# Changing a nanobody against a helix-turn-helix regulator

The target is a helix-turn-helix transcriptional regulator from Phenylobacterium: MRGGSMRMLKLADASASSVADEGALRPRQIECLTWAEKGKSARDTGQILGISQRTVEKHLEQACEVLGVRTRIQAVVRARELGLLH

The starting nanobody, numbered sequentially along its chain, is: QVQLVESGGGLVQAGGSLRLSCAASGSISGILSMGWYRQAPGKQRELVAVIFSGGDTHYADSVEGRSTISSDNAKNTVYLQLSSLKPEDTAVYYCNANRPVDPSGDYEEDYWGQGTQVTVSS

Co-folded model of the target and the binder:
Amino acid sequence: MRGGSMRMLKLADASASSVADEGALRPRQIECLTWAEKGKSARDTGQILGISQRTVEKHLEQACEVLGVRTRIQAVVRARELGLLH
Amino acid sequence: QVQLVESGGGLVQAGGSLRLSCAASGSISGILSMGWYRQAPGKQRELVAVIFSGGDTHYADSVEGRSTISSDNAKNTVYLQLSSLKPEDTAVYYCNANRPVDPSGDYEEDYWGQGTQVTVSS
């Protein structure tokens, strides 16, 4: 329910180019995706970054929302296509 | 509501050492971890080292063996000792403190210092 209101507010962002998705990801989201790409679990990523496992899971969930995908594997692939991961 | 004050940055010659300090003040109860990140121009921010309230640490591969993170709980201060410095260590170093806000982990407080420049000349 609450996500619906936020999605409607974010529709104005969807009228921007696909390049705008790069600017919408936050640094923590990019960091979590980077370690997911390297095969690290959310628990391991949290130990690497100094944040809790649950917070990593939330960042990955938010990254999926920003990138318009359903799974973290899809989010990694999409982020690589956009040049956001190194 | 948490303030992080960094010190110890500056210009140093390759092969040298320096110690960065980060003093935390304010509402510091519940901090999970403190640590250091760095960002060089045109690069993504990267972790350098982190220390958890329980004492566990993690180091980036790029500084492992050349760095030590430690804490002085009486001063609420975290230190990063860097040695054998290389020109590629040149970056702005940011202190970070992280506190989970609720048990579900949906919210966190992620605090950053203003950054201190470290420049390693060849």

All structures and binding effects here are predicted by computation, not measured in a laboratory.

## G30S + I31L + P100A

Which way does affinity for the target move with G30S + I31L + P100A?

Prediction: Sharply downward.

The binder's Gly30 and Ile31 in CDR1 and Pro100 in CDR3 make no steady contact with the target, yet the candidate has no reliable binding pose. Contacts do not explain this. Glycine and proline may help shape their loops, but no single change can be blamed.

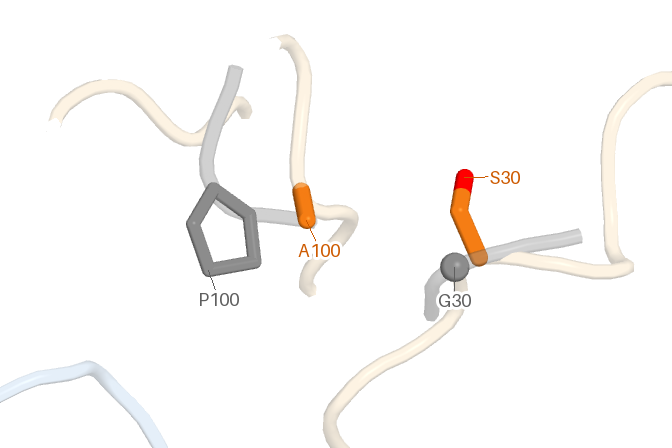
P100A and G30S overlaid on the parent's pose, with old side chains gray and new ones orange; target residues, blue in these close-ups, are too distant to appear. The close-ups each come from a single predicted structure, whose polar contacts are dashed; the text follows the consensus of the predictions, so the two can differ.

## L32H + H58D + D110E

L32H + H58D + D110E: keep or toss, binding-wise?

Prediction: Toss; binding worsens greatly.

In the parent, the binder's Leu32 (CDR1) rests against target Ile51 and Ser52, its His58 (CDR2) lies against target Ile48, and its Asp110 (CDR3) forms a salt bridge with target Arg28. The candidate cannot be placed with confidence. More polar groups beside the two isoleucines may be costly, though the effects are not separable.

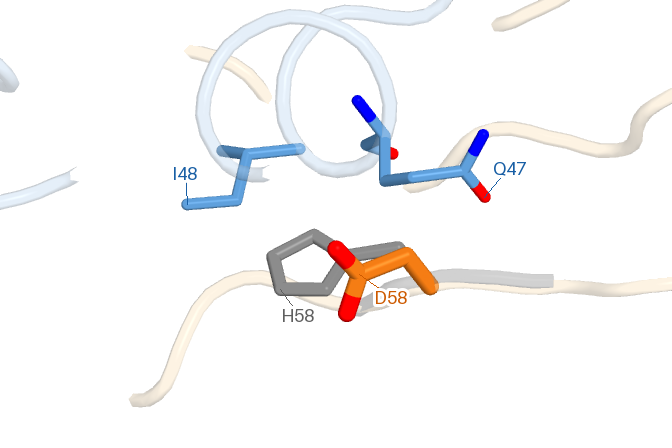
H58D overlaid on the parent's pose, with target Gln47 and Ile48.

## L32Q

What consequence does L32Q have for binding?

Prediction: Binding becomes much weaker.

Changing the binder's Leu32 alone is enough to leave the pose uncertain. Glutamine is similar in size but ends in a polar amide, which probably makes a poor substitute for leucine's hydrophobic contact at target Ile51 and Ser52.

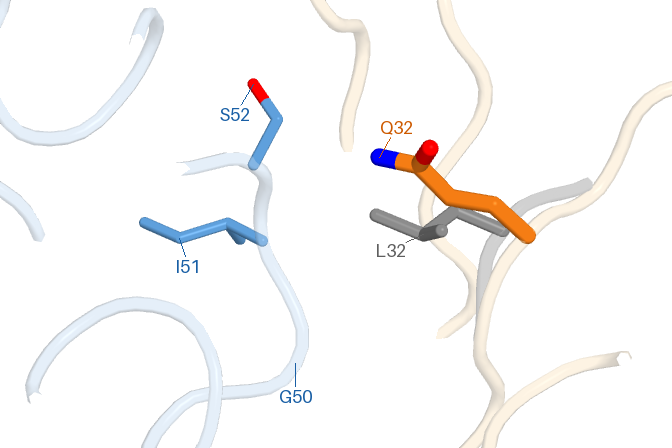
L32Q overlaid on the parent's pose, with target Gly50, Ile51 and Ser52.

## M34V + H58N + D106T

What is the expected binding outcome of M34V + H58N + D106T?

Prediction: Improved binding.

Binder position 34 in CDR1 has no steady target contact before or after. The smaller Asn58 only grazes target Gln47 and Ile48, whereas histidine sat against Ile48. In CDR3, Thr106 brushes target Lys58, as aspartate did. These contacts offer no clear reason for the gain, and no change earns individual credit. All three are carried forward in the new parent sequence.

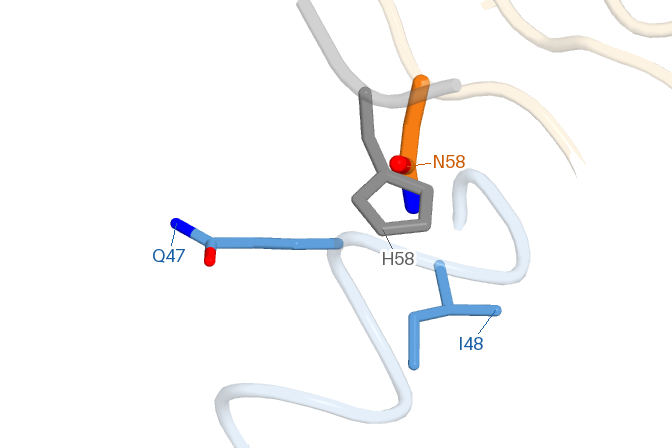
H58N beside target Gln47 and Ile48.

## F52E + T106L + Y107N

Does F52E + T106L + Y107N weaken or strengthen the binder's grip?

Prediction: It weakens it considerably.

The binder's Phe52 in CDR2 lies against target Gln47 and Gly50, while its Thr106 and Tyr107 only skim target Lys58. No dependable pose emerges for the candidate. Glycine leaves backbone exposed for a flat ring to cover, so trading phenylalanine for charged glutamate is a plausible cause, although the other changes may contribute.

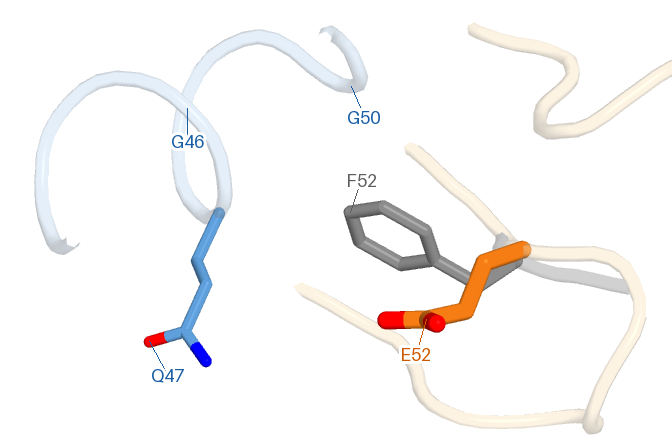
F52E overlaid on the parent's pose, with target Gly46, Gln47 and Gly50.

## N98W

In which direction does N98W move the affinity?

Prediction: Far downward.

The binder's Asn98 in CDR3 nestles against target Ile51. Tryptophan might seem a good partner for isoleucine, but it leaves the complex without a trustworthy pose. The site may need a compact polar residue, with little room for a large ring system.

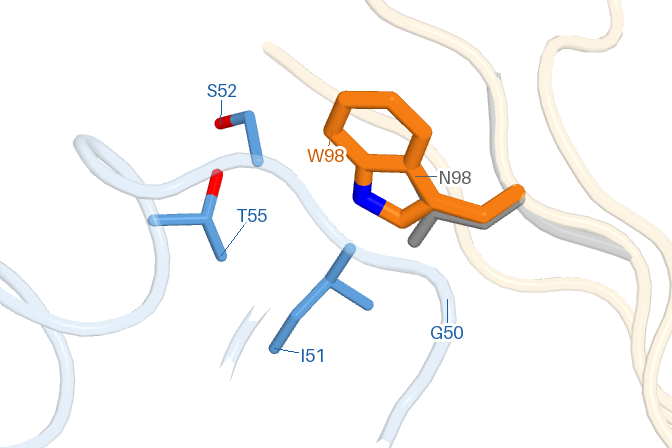
N98W overlaid on the parent's pose, with target Gly50, Ile51, Ser52 and Thr55.

## T106W

Is T106W one to keep or toss for binding?

Prediction: Toss; binding is much poorer.

The binder's Thr106 makes only slight contact with target Lys58, so little is there to lose. Even so, the tryptophan candidate finds no convincing placement. Its broad double ring may fit badly against this target helix.

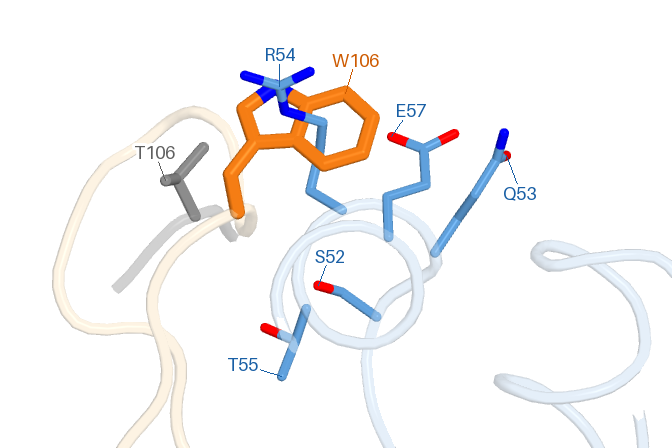
T106W overlaid on the parent's pose, with target Ser52, Gln53, Arg54, Thr55 and Glu57.

## N98V + G105H + E108K

What do N98V + G105H + E108K do to binding?

Prediction: They make it far weaker.

All three lie in the binder's CDR3. In the parent, Asn98 meets target Ile51, Gly105 grazes target Arg54 and Thr55, and Glu108 leans on that same threonine. The candidate's pose is unresolved. Histidine may crowd the loop, and lysine brings positive charge toward an already basic helix, but their shares are unknown.

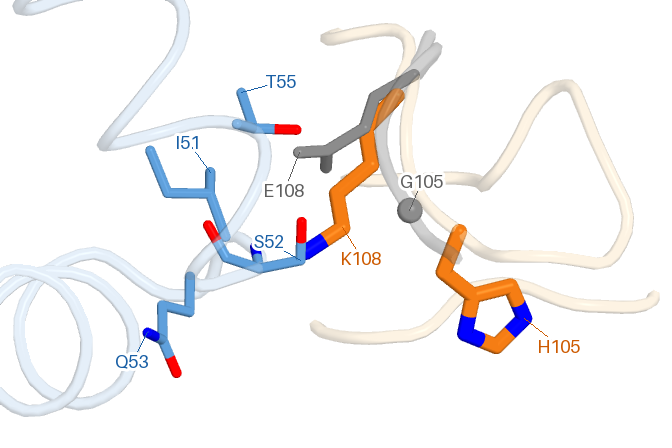
E108K and G105H overlaid on the parent's pose, with target Ile51, Ser52, Gln53 and Thr55.

## S33G

What binding outcome is expected from S33G?

Prediction: Greatly diminished binding.

The binder's Ser33 in CDR1 sits against target Gly50 and hydrogen-bonds to its backbone. Glycine loses the bond and keeps only a faint contact. Serine's small hydroxyl-bearing side chain appears to be an important anchor on this target loop.

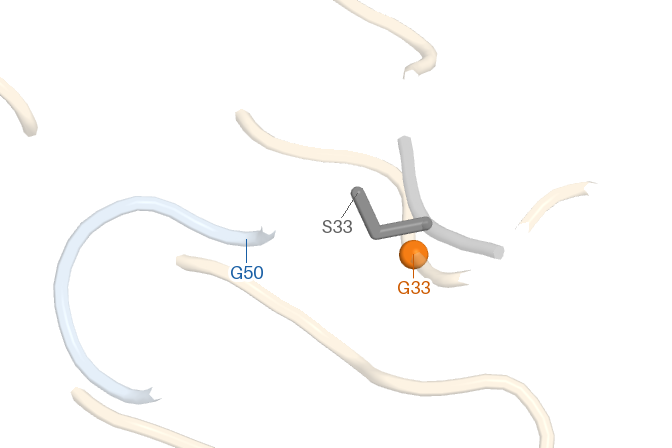
S33G beside target Gly50.

## N58H + P100L + T106D

Would N58H + P100L + T106D loosen or tighten the grip?

Prediction: They loosen it severely.

Two changes restore starting residues. They replace the binder's Asn58, lightly touching target Gln47 and Ile48, and its Thr106, lightly touching target Lys58. The third removes Pro100, which has no steady contact. No credible pose results. Both candidates lacking this proline fare badly, hinting at a structural role, but neither isolates it.

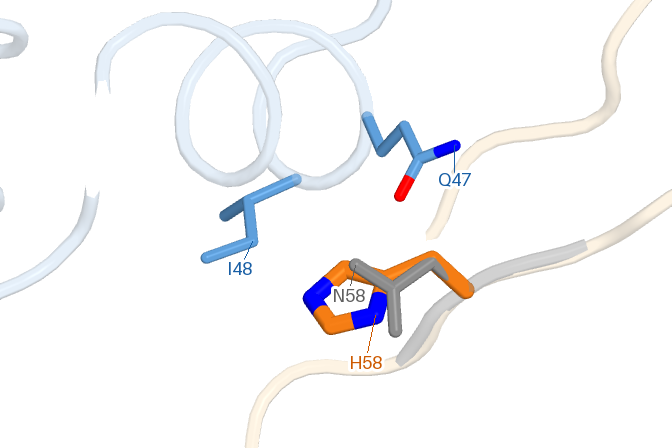
N58H overlaid on the parent's pose, with target Gln47 and Ile48.

## V50P

Where does affinity go with V50P?

Prediction: Steeply downward.

The binder's Val50 in CDR2 skims target Gln47, Ile48 and Gly50. Proline presses closer to Gly50, and binder Thr106 settles against target Lys58, but the pose shifts. The framework's Tyr37 and Gln44 lose hydrogen bonds to the backbone of target Leu49 and Leu84, respectively. Binder Arg45 also leaves the like-charged target Arg28, evidently too small a relief. Proline lacks a backbone NH and may distort the strand.

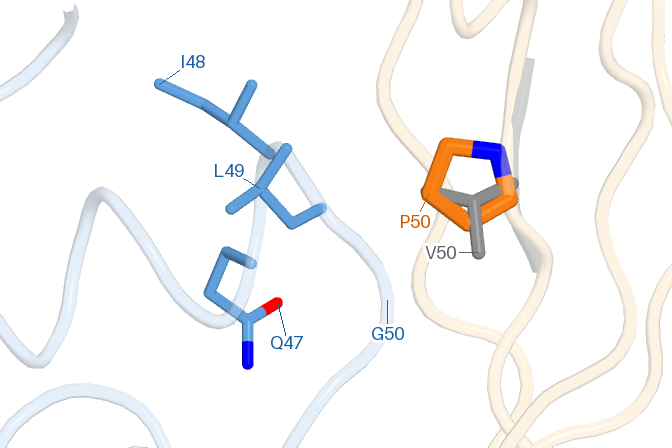
V50P with the parent laid onto the new pose, beside target Gln47, Ile48, Leu49 and Gly50.

## E108Q

E108Q: keep or toss, as far as binding goes?

Prediction: Toss; binding suffers heavily.

The binder's Glu108 rests on target Thr55. Glutamine preserves the shape and removes the charge, and the pose becomes doubtful. Packing alone does not explain that. The negative charge may matter near target Arg54 and Lys58, which would also fit the earlier lysine result.

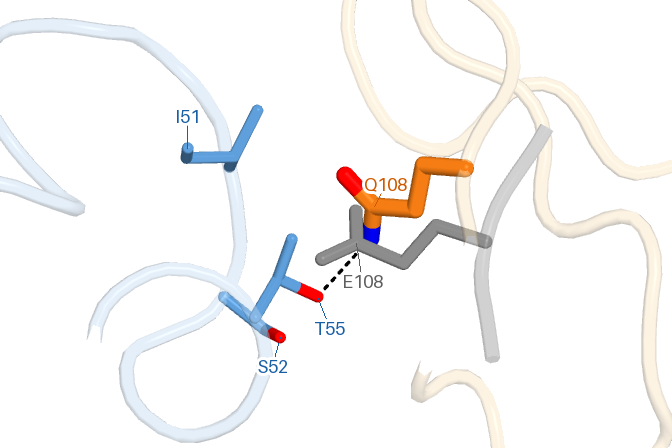
E108Q with target Ile51, Ser52 and Thr55.

## N98L

What effect does N98L have on binding?

Prediction: Binding becomes far weaker.

Leucine is near the size of the binder's Asn98 and could in principle pack with target Ile51, yet no well-defined pose forms. Together with the tryptophan and valine candidates, this suggests that the polar amide matters as well as size.

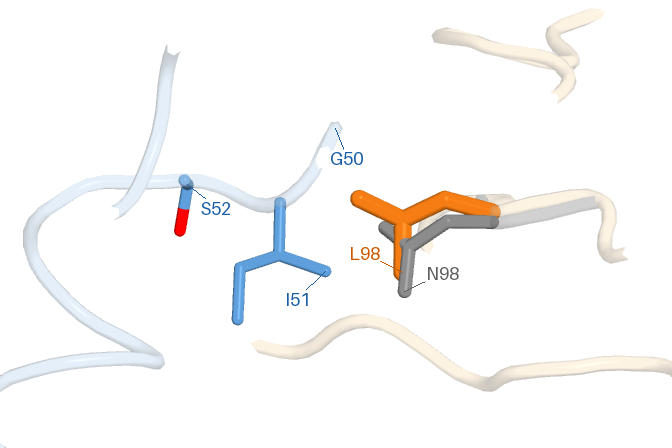
N98L overlaid on the parent's pose, with target Gly50, Ile51 and Ser52.

## T106Y

What is the likely binding outcome of T106Y?

Prediction: Improved binding.

Where threonine only brushed target Lys58, the binder's Tyr106 lies against target Arg54 and Lys58 and hydrogen-bonds to target Glu61. Binder Gly105 gains a backbone-to-backbone hydrogen bond with target Thr55. Binder Gln44 trades its bond to target Leu84 for one to Thr34, plus contact with Ile30.

Aromatic rings suit long basic side chains, but tryptophan's result suggests that tyrosine's narrower ring and terminal hydroxyl make the difference. This candidate becomes the parent sequence.

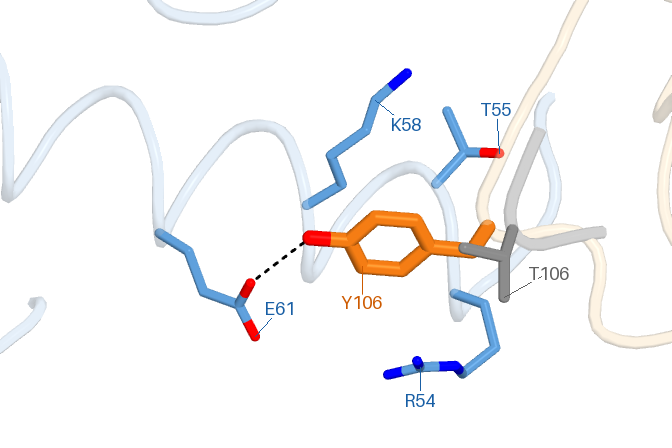
T106Y with target Arg54, Thr55, Lys58 and Glu61.

## Y106D

Does Y106D weaken or strengthen the hold on the target?

Prediction: It weakens it greatly.

Aspartate at binder position 106 gives up tyrosine's contacts with target Arg54 and Glu61 and scarcely reaches Lys58. The pose shifts, and binder Gly105 loses a hydrogen bond to target Ser52. Binder Gln44 returns from target Ile30 and Thr34 to Leu84, while binder Leu47 gains contact with target Leu49. Opposite charge apparently cannot replace the ring's reach and surface.

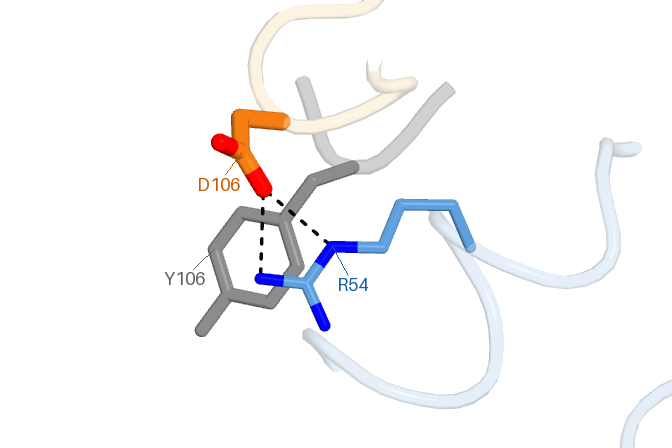
Y106D with the parent laid onto the new pose, beside target Arg54.

## D110E

Which way does D110E send the affinity?

Prediction: Downward.

The longer glutamate keeps binder position 110's salt bridge with target Arg28, and binder Asn98 gains hydrogen bonds to that arginine and the target's Gly50 backbone. However, binder Glu108 loses the salt bridge it makes to target Lys58 in the current parent, and binder Gln44 swaps target Ile30 and Thr34 for Leu84. The extra methylene may preserve the local pairing at the expense of contacts elsewhere.

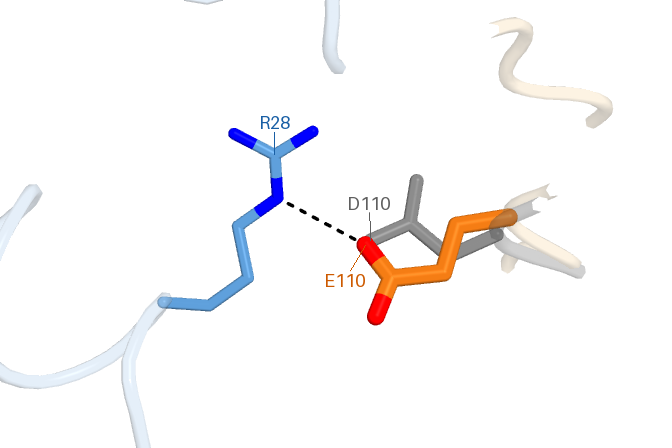
D110E beside target Arg28.

## The best design

The best design is the T106Y candidate, which differs from the start by M34V + H58N + D106Y. It is predicted to bind far better than the start, with a confidently modelled interface.

Its sequence is: QVQLVESGGGLVQAGGSLRLSCAASGSISGILSVGWYRQAPGKQRELVAVIFSGGDTNYADSVEGRSTISSDNAKNTVYLQLSSLKPEDTAVYYCNANRPVDPSGYYEEDYWGQGTQVTVSS

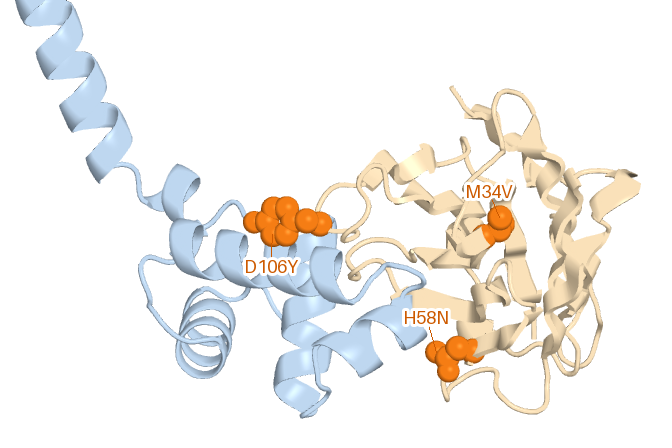
The whole final complex, with the target pale blue, the binder pale orange and the side chains that differ from the start as orange spheres.

## What this target wants from a binder

Along the target helix bearing Arg54, Thr55, Lys58, His59 and Glu61, the predictions favor tyrosine at binder position 106, offering a ring and a hydroxyl, and negatively charged glutamate at 108. Binder Gly105 adds backbone hydrogen bonds beside them.

Around target residues 47 to 52, they favor the binder's hydrophobic Leu32, hydrogen-bonding Ser33 and compact, polar Asn98. Its aromatic Phe52 also covers this patch, though it is never changed alone.

At target Arg28, they favor a short acid, binder Asp110, supported by hydrogen bonds from binder Tyr37 and Asn96. The untested framework residues Gln44, Arg45 and Leu47 extend the interface to target Ile30, Glu31, Thr34 and Ile48. Binder Val34 and Asn58 are retained without individual evidence.

In the binder, the predictions argue against polar replacements at 32, glycine at 33, proline at 50, hydrophobic residues at 98, tryptophan or aspartate at 106, removing the charge at 108 and lengthening the acid at 110.